An arginine lying close to two aspartates marks one edge of this site on lactoylglutathione lyase, putting positive and negative charge side by side. The rest of the site runs mostly across β-strands that mix nonpolar and polar side chains.

The target sequence is: MQVDDIRVFIPCKNYEQSQCFYKALGFKIEDASNDLCVCTFGECTFFLQRYYNKTFAENLMLQLCVLNIDEAYELISNLNGFDIRFEGIKQEPWGSVIYLWGPSGELWHVTELN

The starting design, a 93-residue minibinder, is: SDIRVDLEIIDNDDDTVTVTVTVTVGGVTRTVTATFDKEKARRGEDPVISFNITLPPSVVIPEIIIIRLRKGNVVVDIFISPERKVLVRFRLR

In silico complex, binder last:
Amino acid sequence: MQVDDIRVFIPCKNYEQSQCFYKALGFKIEDASNDLCVCTFGECTFFLQRYYNKTFAENLMLQLCVLNIDEAYELISNLNGFDIRFEGIKQEPWGSVIYLWGPSGELWHVTELN
Amino acid sequence: SDIRVDLEIIDNDDDTVTVTVTVTVGGVTRTVTATFDKEKARRGEDPVISFNITLPPSVVIPEIIIIRLRKGNVVVDIFISPERKVLVRFRLR
Repeated sequence: MQVDDIRVFIPCKNYEQSQCFYKALGFKIEDASNDLCVCTFGECTFFLQRYYNKTFAENLMLQLCVLNIDEAYELISNLNGFDIRFEGIKQEPWGSVIYLWGPSGELWHVTELN
Repeated sequence: SDIRVDLEIIDNDDDTVTVTVTVTVGGVTRTVTATFDKEKARRGEDPVISFNITLPPSVVIPEIIIIRLRKGNVVVDIFISPERKVLVRFRLR
């Protein structure tokens, strides 16, 4: 077996709000159906679903690798009108990390790797 | 109903790539073509094309169909929806 890609399906409590949030983070959003969209940033791809399961959404853990953690923090800290939560930059042996909970509770480790 | 997707790729001399996608669903065939700049594609500025496909009433698409085709360094994602919309996304690797 040769793997070509992995793409995650993120369930959304409010599908349209999640689309706006990820667009505000800089992802390109394309609707594939009434209930699925494709989120793209460079070579990174994942899906948002018009489907919600609280346990699944709140137990997702994903890493978003960024080139500059300070720029990421500035962007995230200036977001308004989204049901999100984030913590300040933490230093880890492998990099600088912002914990970011998306609008449906999905946890992102926004990370600038060393 | 059977679904068939055919892909044709032309590497042009002007640093662009022309991609032709032919989609057949329930005996109905549609062809779409896009040309994209290789430099922009490598920077993640991938072209996206969408269109509606008219199908006989007897053809039902119950769930979204997600297809990936690879030919050389071109990757094409194709999404065929229950609403009879086709989304085609081109990537250059």

All structures and binding outcomes here are computer predictions, and none has been measured. Each mutant is built on the working design, meaning the best variant so far, and is compared with it.

## Mutant 1: R68E

Binder R68, on strand 5, forms salt bridges with target D4 and D5 while lying near target R7. If R68E is introduced, the predicted verdict is severe impairment. No reliable bound arrangement emerges. Glutamate might suit R7, but it probably turns the attraction to both aspartates into repulsion.

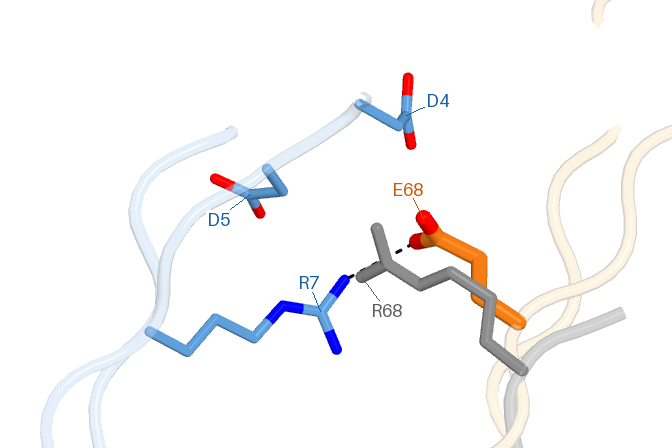
R68E is shown near target D4, D5 and R7, with the old side chain gray, the new one orange and target residues blue. Here and below, any dashes link polar atoms that lie close in one sampled model; the text follows the consensus of the predictions, so the two can differ.

## Mutant 2: V48S

Binder V48, on strand 4, rests against target E30. With V48S, predicted binding moves upward. Serine hydrogen-bonds to E30, suggesting that a hydroxyl suits this carboxylate better than a nonpolar group does. Elsewhere, binder R89 gains a salt bridge to E30 and contact with target V38, while binder R91 loses its hydrogen bond to the backbone of target E43. V48S joins the working design.

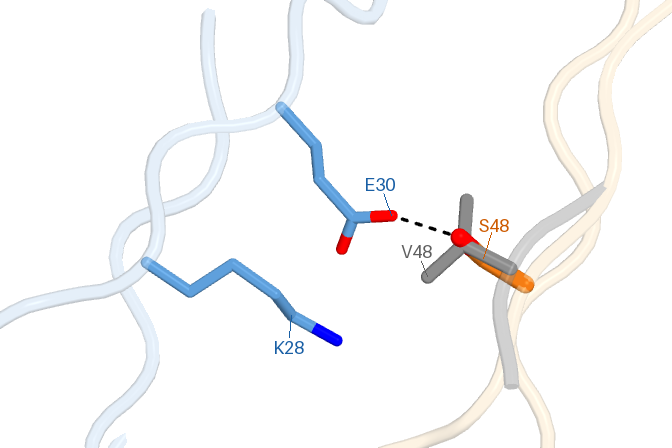
V48S is shown with target K28 and E30.

## Mutant 3: F79W, S81V, R89H

On binder strand 6, F79 lies against target A32, V38 and F47, and S81 meets target S33. On strand 7, R89 engages target E30, V38 and T40. Predicted binding by the triple mutant trails far behind that of the working design, and the complex cannot be placed with confidence. Tryptophan may be too bulky, but any of the three mutations could be responsible.

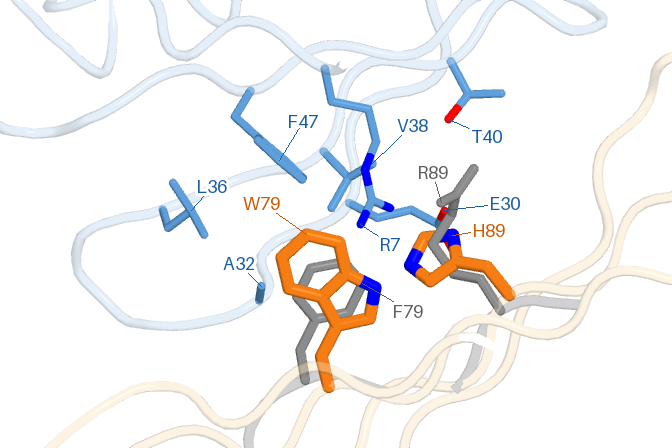
F79W and R89H are laid onto the working design's pose, near target residues including E30, A32, V38, T40 and F47.

## Mutant 4: E83N

Binder E83 reaches from a loop to target N34, lying against it and hydrogen-bonding to both its side chain and its backbone. The E83N variant is predicted to perform far worse than the working design, with no dependable bound structure. Asparagine is shorter and uncharged, so it probably cannot reproduce those bonds.

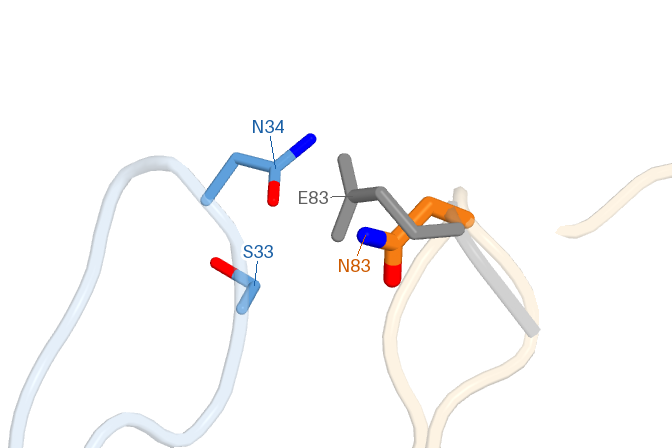
E83N is shown with target S33 and N34.

## Mutant 5: I64P, K85T, R89L

Binder loop residue I64 touches target A32 and L36. On strand 7, K85 hydrogen-bonds to the backbone of target D31, and R89 meets target E30, V38 and T40. Together, the three mutations make the modelled interaction weaker. P64 keeps only L36, T85 just grazes A32, and L89 keeps only V38. Binder I66 gains contact with target F47, while binder R91 nears the like charge of target R7. Lost contacts plausibly explain the decline, though no single mutation can be blamed.

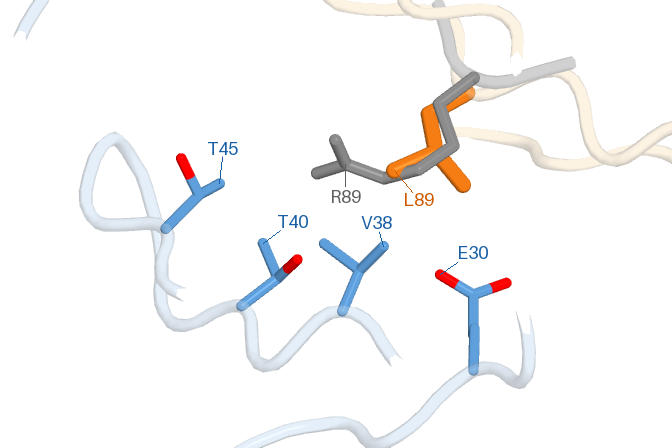
R89L is shown with target E30, V38, T40 and T45.

## Mutant 6: D46I

Binder D46, in a loop, makes a backbone hydrogen bond to target K28. If you make D46I, predicted binding stays about where it is. Isoleucine only brushes K28 in this model, which suggests that neither the aspartate nor that bond contributes much. The working design keeps D46.

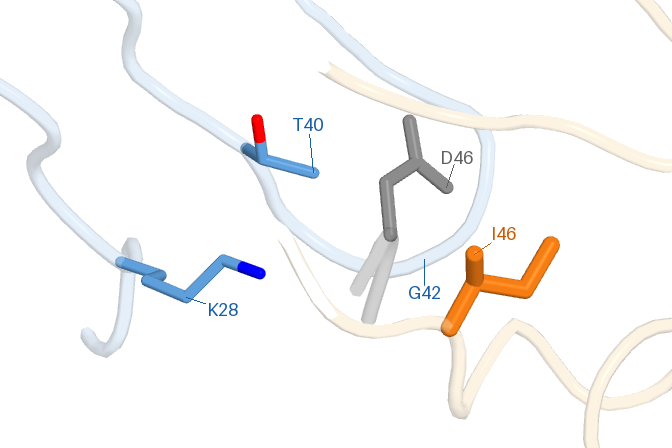
D46I is shown with target K28, T40 and G42.

## Mutant 7: I64H

Binder I64 sits against the nonpolar side chains of target A32 and L36. If I64H is introduced, the computed verdict is a large loss of binding. No trustworthy complex is available to inspect, but a flat, polar ring is probably a poor substitute for isoleucine on this hydrophobic patch.

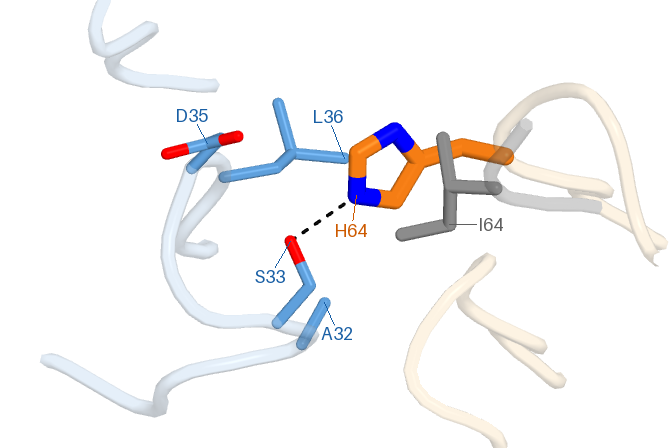
I64H is shown with target A32, S33, D35 and L36.

## Mutant 8: L87F

Binder L87, on strand 7, contacts target A32. For L87F, the direction of predicted binding is downward. Phenylalanine touches both E30 and A32, and binder I66, F79 and E83 gain contacts with target F47, L36 and S33, respectively. These gains do not explain the decline, a reminder that more contact need not mean a better fit.

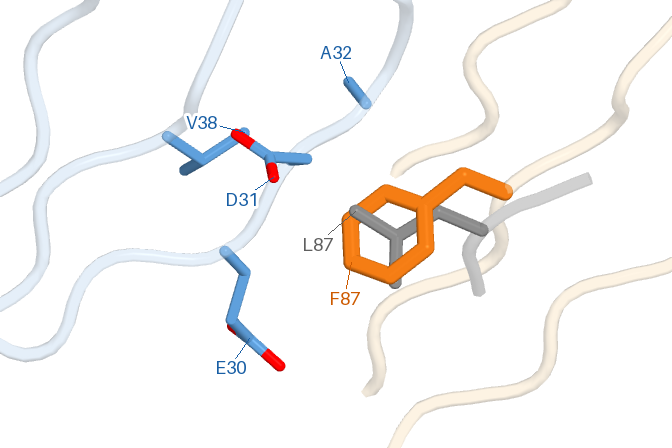
L87F is shown with target E30, D31, A32 and V38.

## Mutant 9: F79V

The ring of binder F79 spans target A32, V38 and F47. Modelled binding by the F79V variant falls far short of the working design's, and its placement on the target becomes uncertain. Valine is also hydrophobic, so the likely problem is size and shape: it is too short to cover the same surface.

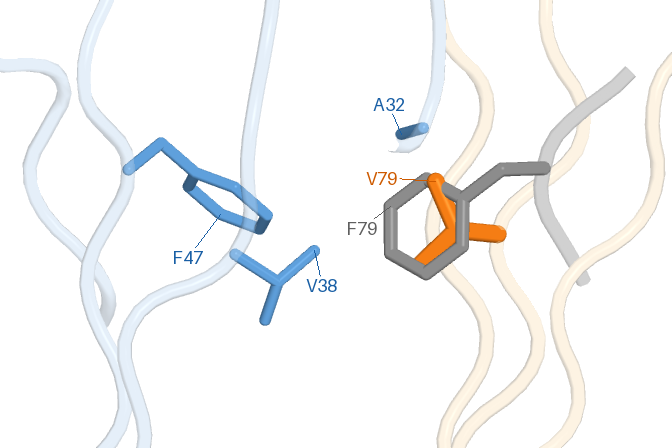
F79V is shown with target A32, V38 and F47.

## Mutant 10: F79R, E83Q, R91E

Binder F79 covers the target's nonpolar center, E83 bonds to target N34, and R91 on strand 7 touches target E43 and hydrogen-bonds to T45. This variant is expected to perform much worse than the working design, and it yields no credible complex. Burying a charge at 79, removing one at 83 and placing an acid near E43 could each do harm, but their effects cannot be separated.

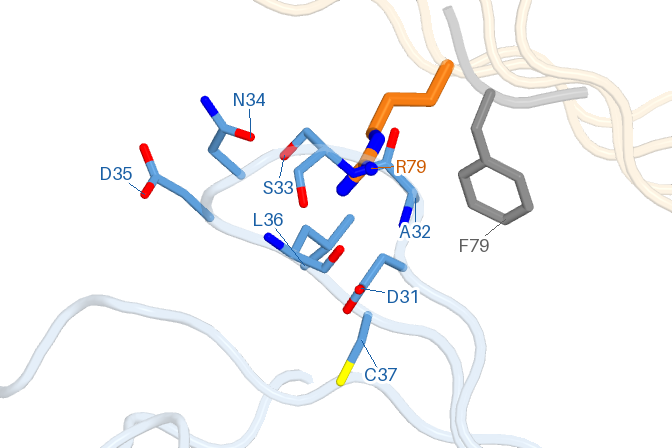
F79R is laid onto the working design's pose, beside target residues D31 through C37.

## Mutant 11: L87K

Binder L87 lies against the methyl group of target A32. Relative to the working design, L87K makes the predicted interaction far weaker, leaving no well-defined binding mode. Although target E30 is nearby, the cost of drawing lysine's charge out of water and into a nonpolar contact probably exceeds any attraction.

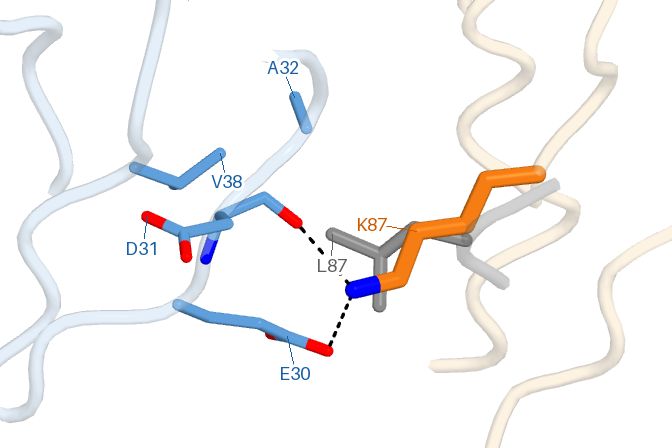
L87K is shown with target E30, D31, A32 and V38.

## Mutant 12: R89I

Binder R89 forms a salt bridge with target E30, hydrogen-bonds to T40 and touches V38, with the target's positive R7 close by. If you make R89I, computed binding goes up. Isoleucine retains only the V38 contact. Compact nonpolar packing and relief from repulsion by R7 may outweigh the lost polar bonds. The similar R89L in mutant 5 may have been masked by its companion mutations, or leucine may fit differently. R89I joins the working design.

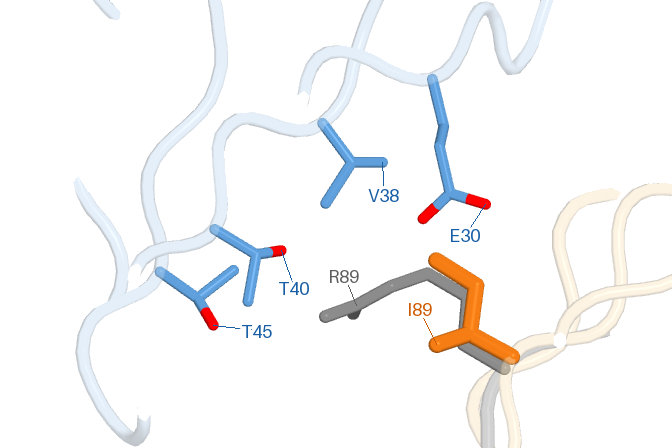
R89I is shown with target E30, V38, T40 and T45.

## Mutant 13: I9V, D46I, I66M

Binder I9, on strand 1, has no lasting target contact. D46 makes its backbone bond to target K28, and I66, on strand 5, only skims target R7, F9 and L36. With all three mutations introduced, the predicted verdict is improvement. V9 stays off the interface, I46 keeps the backbone bond, and M66 settles against target F9 and F47. Flexible methionine fitting against aromatic rings is a plausible cause, though it is not tested alone. All three mutations are carried forward.

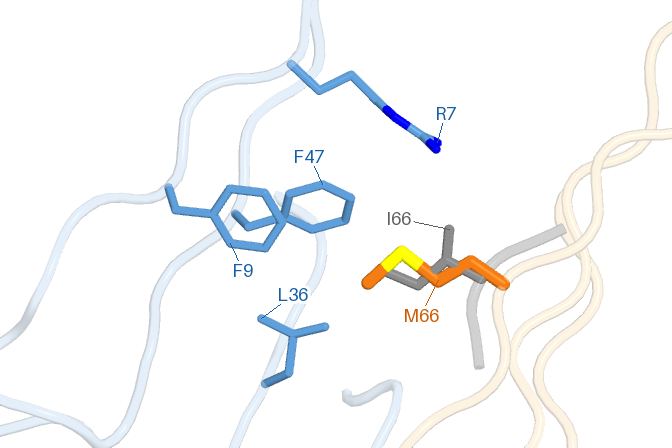
I66M is shown with target R7, F9, L36 and F47.

## Mutant 14: E83S

Binder E83 still holds the side chain and backbone of target N34. E83S sends predicted binding downward. Serine makes no consistent target contact, and a new contact between binder R91 and target T45 does not compensate. As with asparagine, the likely shortcoming is the loss of glutamate's reach and carboxylate.

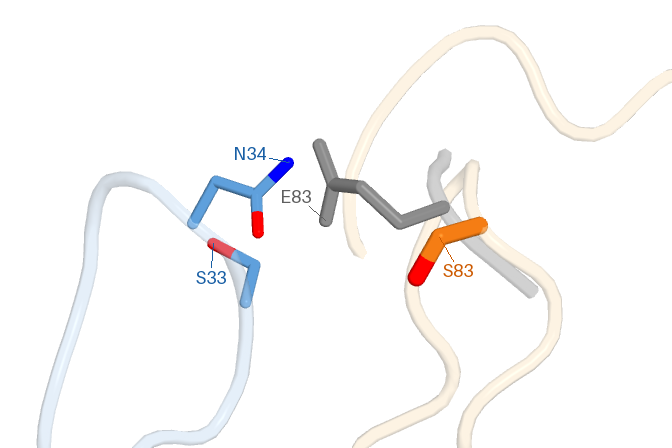
E83S is shown with target S33 and N34.

## Mutant 15: M66Y, L87N, R91N

Binder M66 meets target F9 and F47, L87 now touches target E30 and A32, and R91 lightly brushes target D5 and T45. Predicted binding by this mutant lags far behind that of the working design, with no reliable docking arrangement. A polar residue at 87 may be unwelcome, as L87K suggests, but the rigid tyrosine or the mutation at 91 could also contribute.

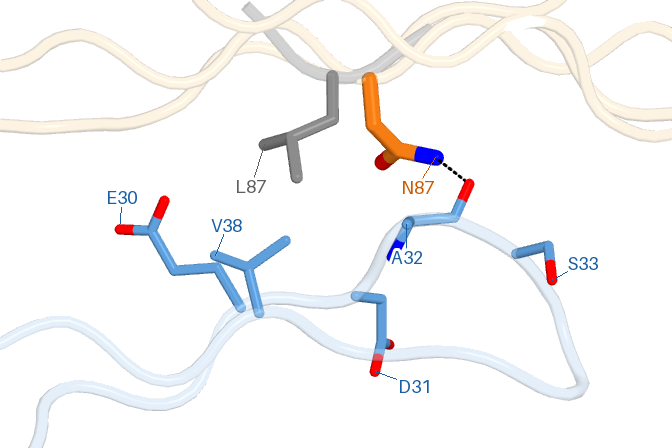
L87N is shown with target E30, D31, A32, S33 and V38.

## Mutant 16: I64M, L87A, R91K

Binder I64 contacts target A32 and L36, L87 contacts E30 and A32, and R91 scarcely reaches D5 and T45. In the model, this variant performs worse than the working design. M64 trades L36 for target S33, A87 keeps only A32, and K91 forms a salt bridge with D5 while engaging target E43 and T45. Binder S50 gains hydrogen bonds to E30, but M66 loses both aromatic partners and E83 loses its bond to the N34 backbone. The new polar contacts apparently fail to offset these losses.

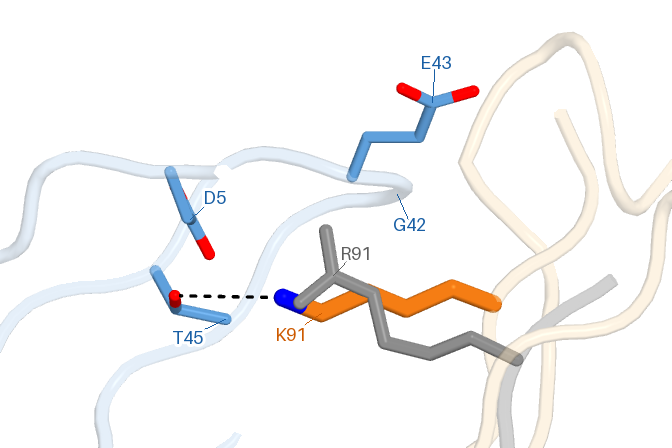
R91K is shown with target D5, G42, E43 and T45.

## Mutant 17: M66G, D77L, E83Y

Binder M66 rests on target F9 and F47, D77 on strand 6 forms a salt bridge with target R7, and E83 bonds to target N34. These mutations make the computed interaction much weaker, and no convincing bound structure results. They probably remove three separate supports at once, so the share of each is unknown.

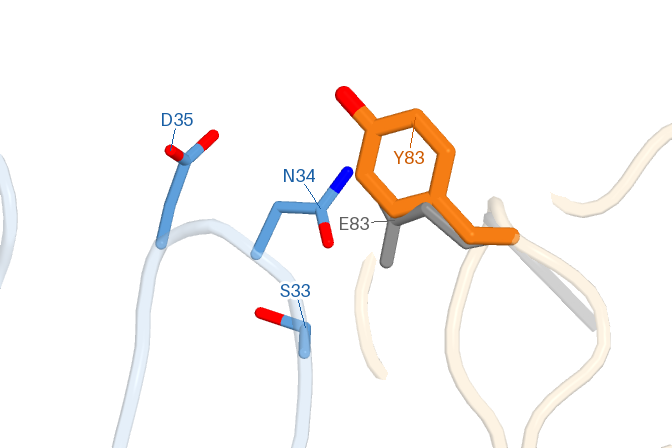
E83Y is laid onto the working design's pose, near target S33, N34 and D35.

## Mutant 18: T54D

Binder T54 sits in a loop with no persistent target contact. If you make T54D, expected binding stays roughly level. Aspartate also finds no partner, so its charge is probably too distant to matter. The mutation is not kept.

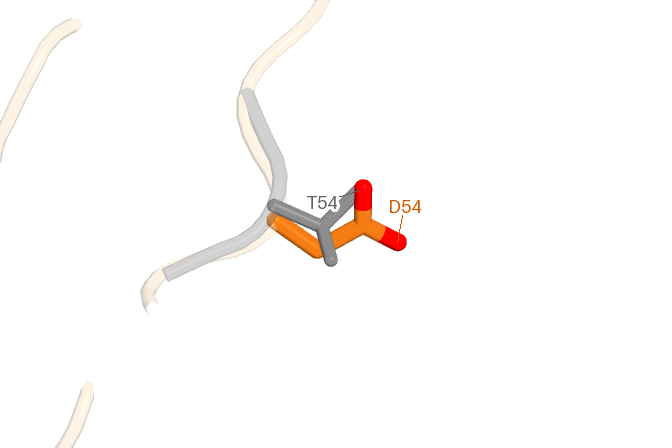
T54D is shown with no target residue close enough to draw.

## Mutant 19: F36L, R68K, R91H

Binder F36, on strand 3, makes no regular target contact. R68 pairs with target D4 and D5, and R91 grazes D5 and T45. With F36L, R68K and R91H introduced, the modelled verdict is improvement. Binder L36 remains off the interface, K68 preserves both salt bridges while staying near target R7, and H91 lightly touches target T40, G42 and T45. Binder I46 gains contact with G42, S48 hydrogen-bonds to target K28, and R93 meets target E43. These indirect gains may explain the result, but no one mutation can be credited. All three are kept.

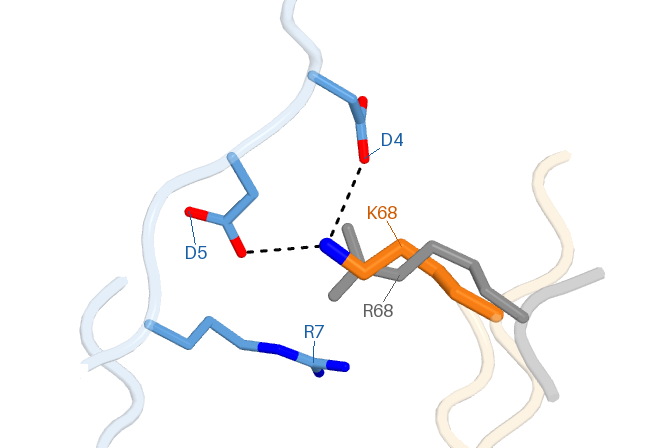
R68K is shown with target D4, D5 and R7.

## The resulting design

Mutant 19 is the best overall, with predicted binding far better than that of the start. It carries I9V, F36L, D46I, V48S, I66M, R68K, R89I and R91H.

Its sequence is: SDIRVDLEVIDNDDDTVTVTVTVTVGGVTRTVTATLDKEKARRGEIPSISFNITLPPSVVIPEIIMIKLRKGNVVVDIFISPERKVLVIFHLR

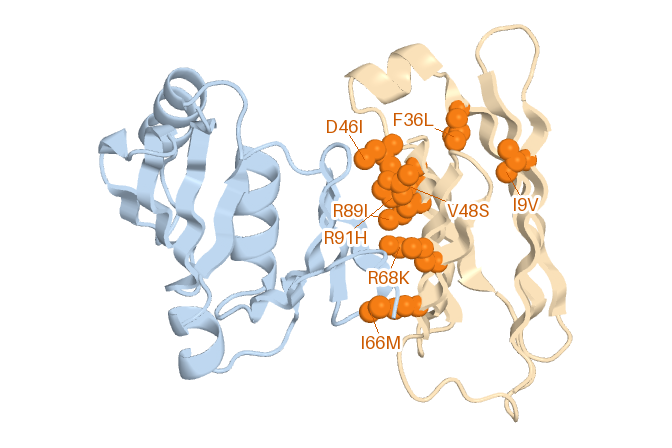
The whole final complex is shown with the target pale blue, the binder pale orange and side chains that differ from the start as orange spheres.

## What this target wants

The predictions favor a closely fitted hydrophobic center. Binder F79 covers target A32, V38 and F47, flanked by aliphatic I64 and L87. Isoleucine is preferred to arginine at binder position 89, over target V38. Methionine at 66 appears to suit target F9 and F47, though that evidence comes from combined mutations.

Around this center, they favor matched polar groups: glutamate at binder position 83 for target N34, a small hydrogen-bond donor at 48 for target E30, and a positive side chain at 68 for target D4 and D5. Binder R70 and D77 also form salt bridges, with target D4 and R7 respectively, but neither is tested alone. Binder positions 46 and 54 tolerate the substitutions tried.

The predictions argue against reversing the binder's charge at 68, shortening 79 or 83, putting histidine at 64, or placing a charge or a bulky ring at 87. They also discourage adding contacts at the rim at the expense of packing in the center.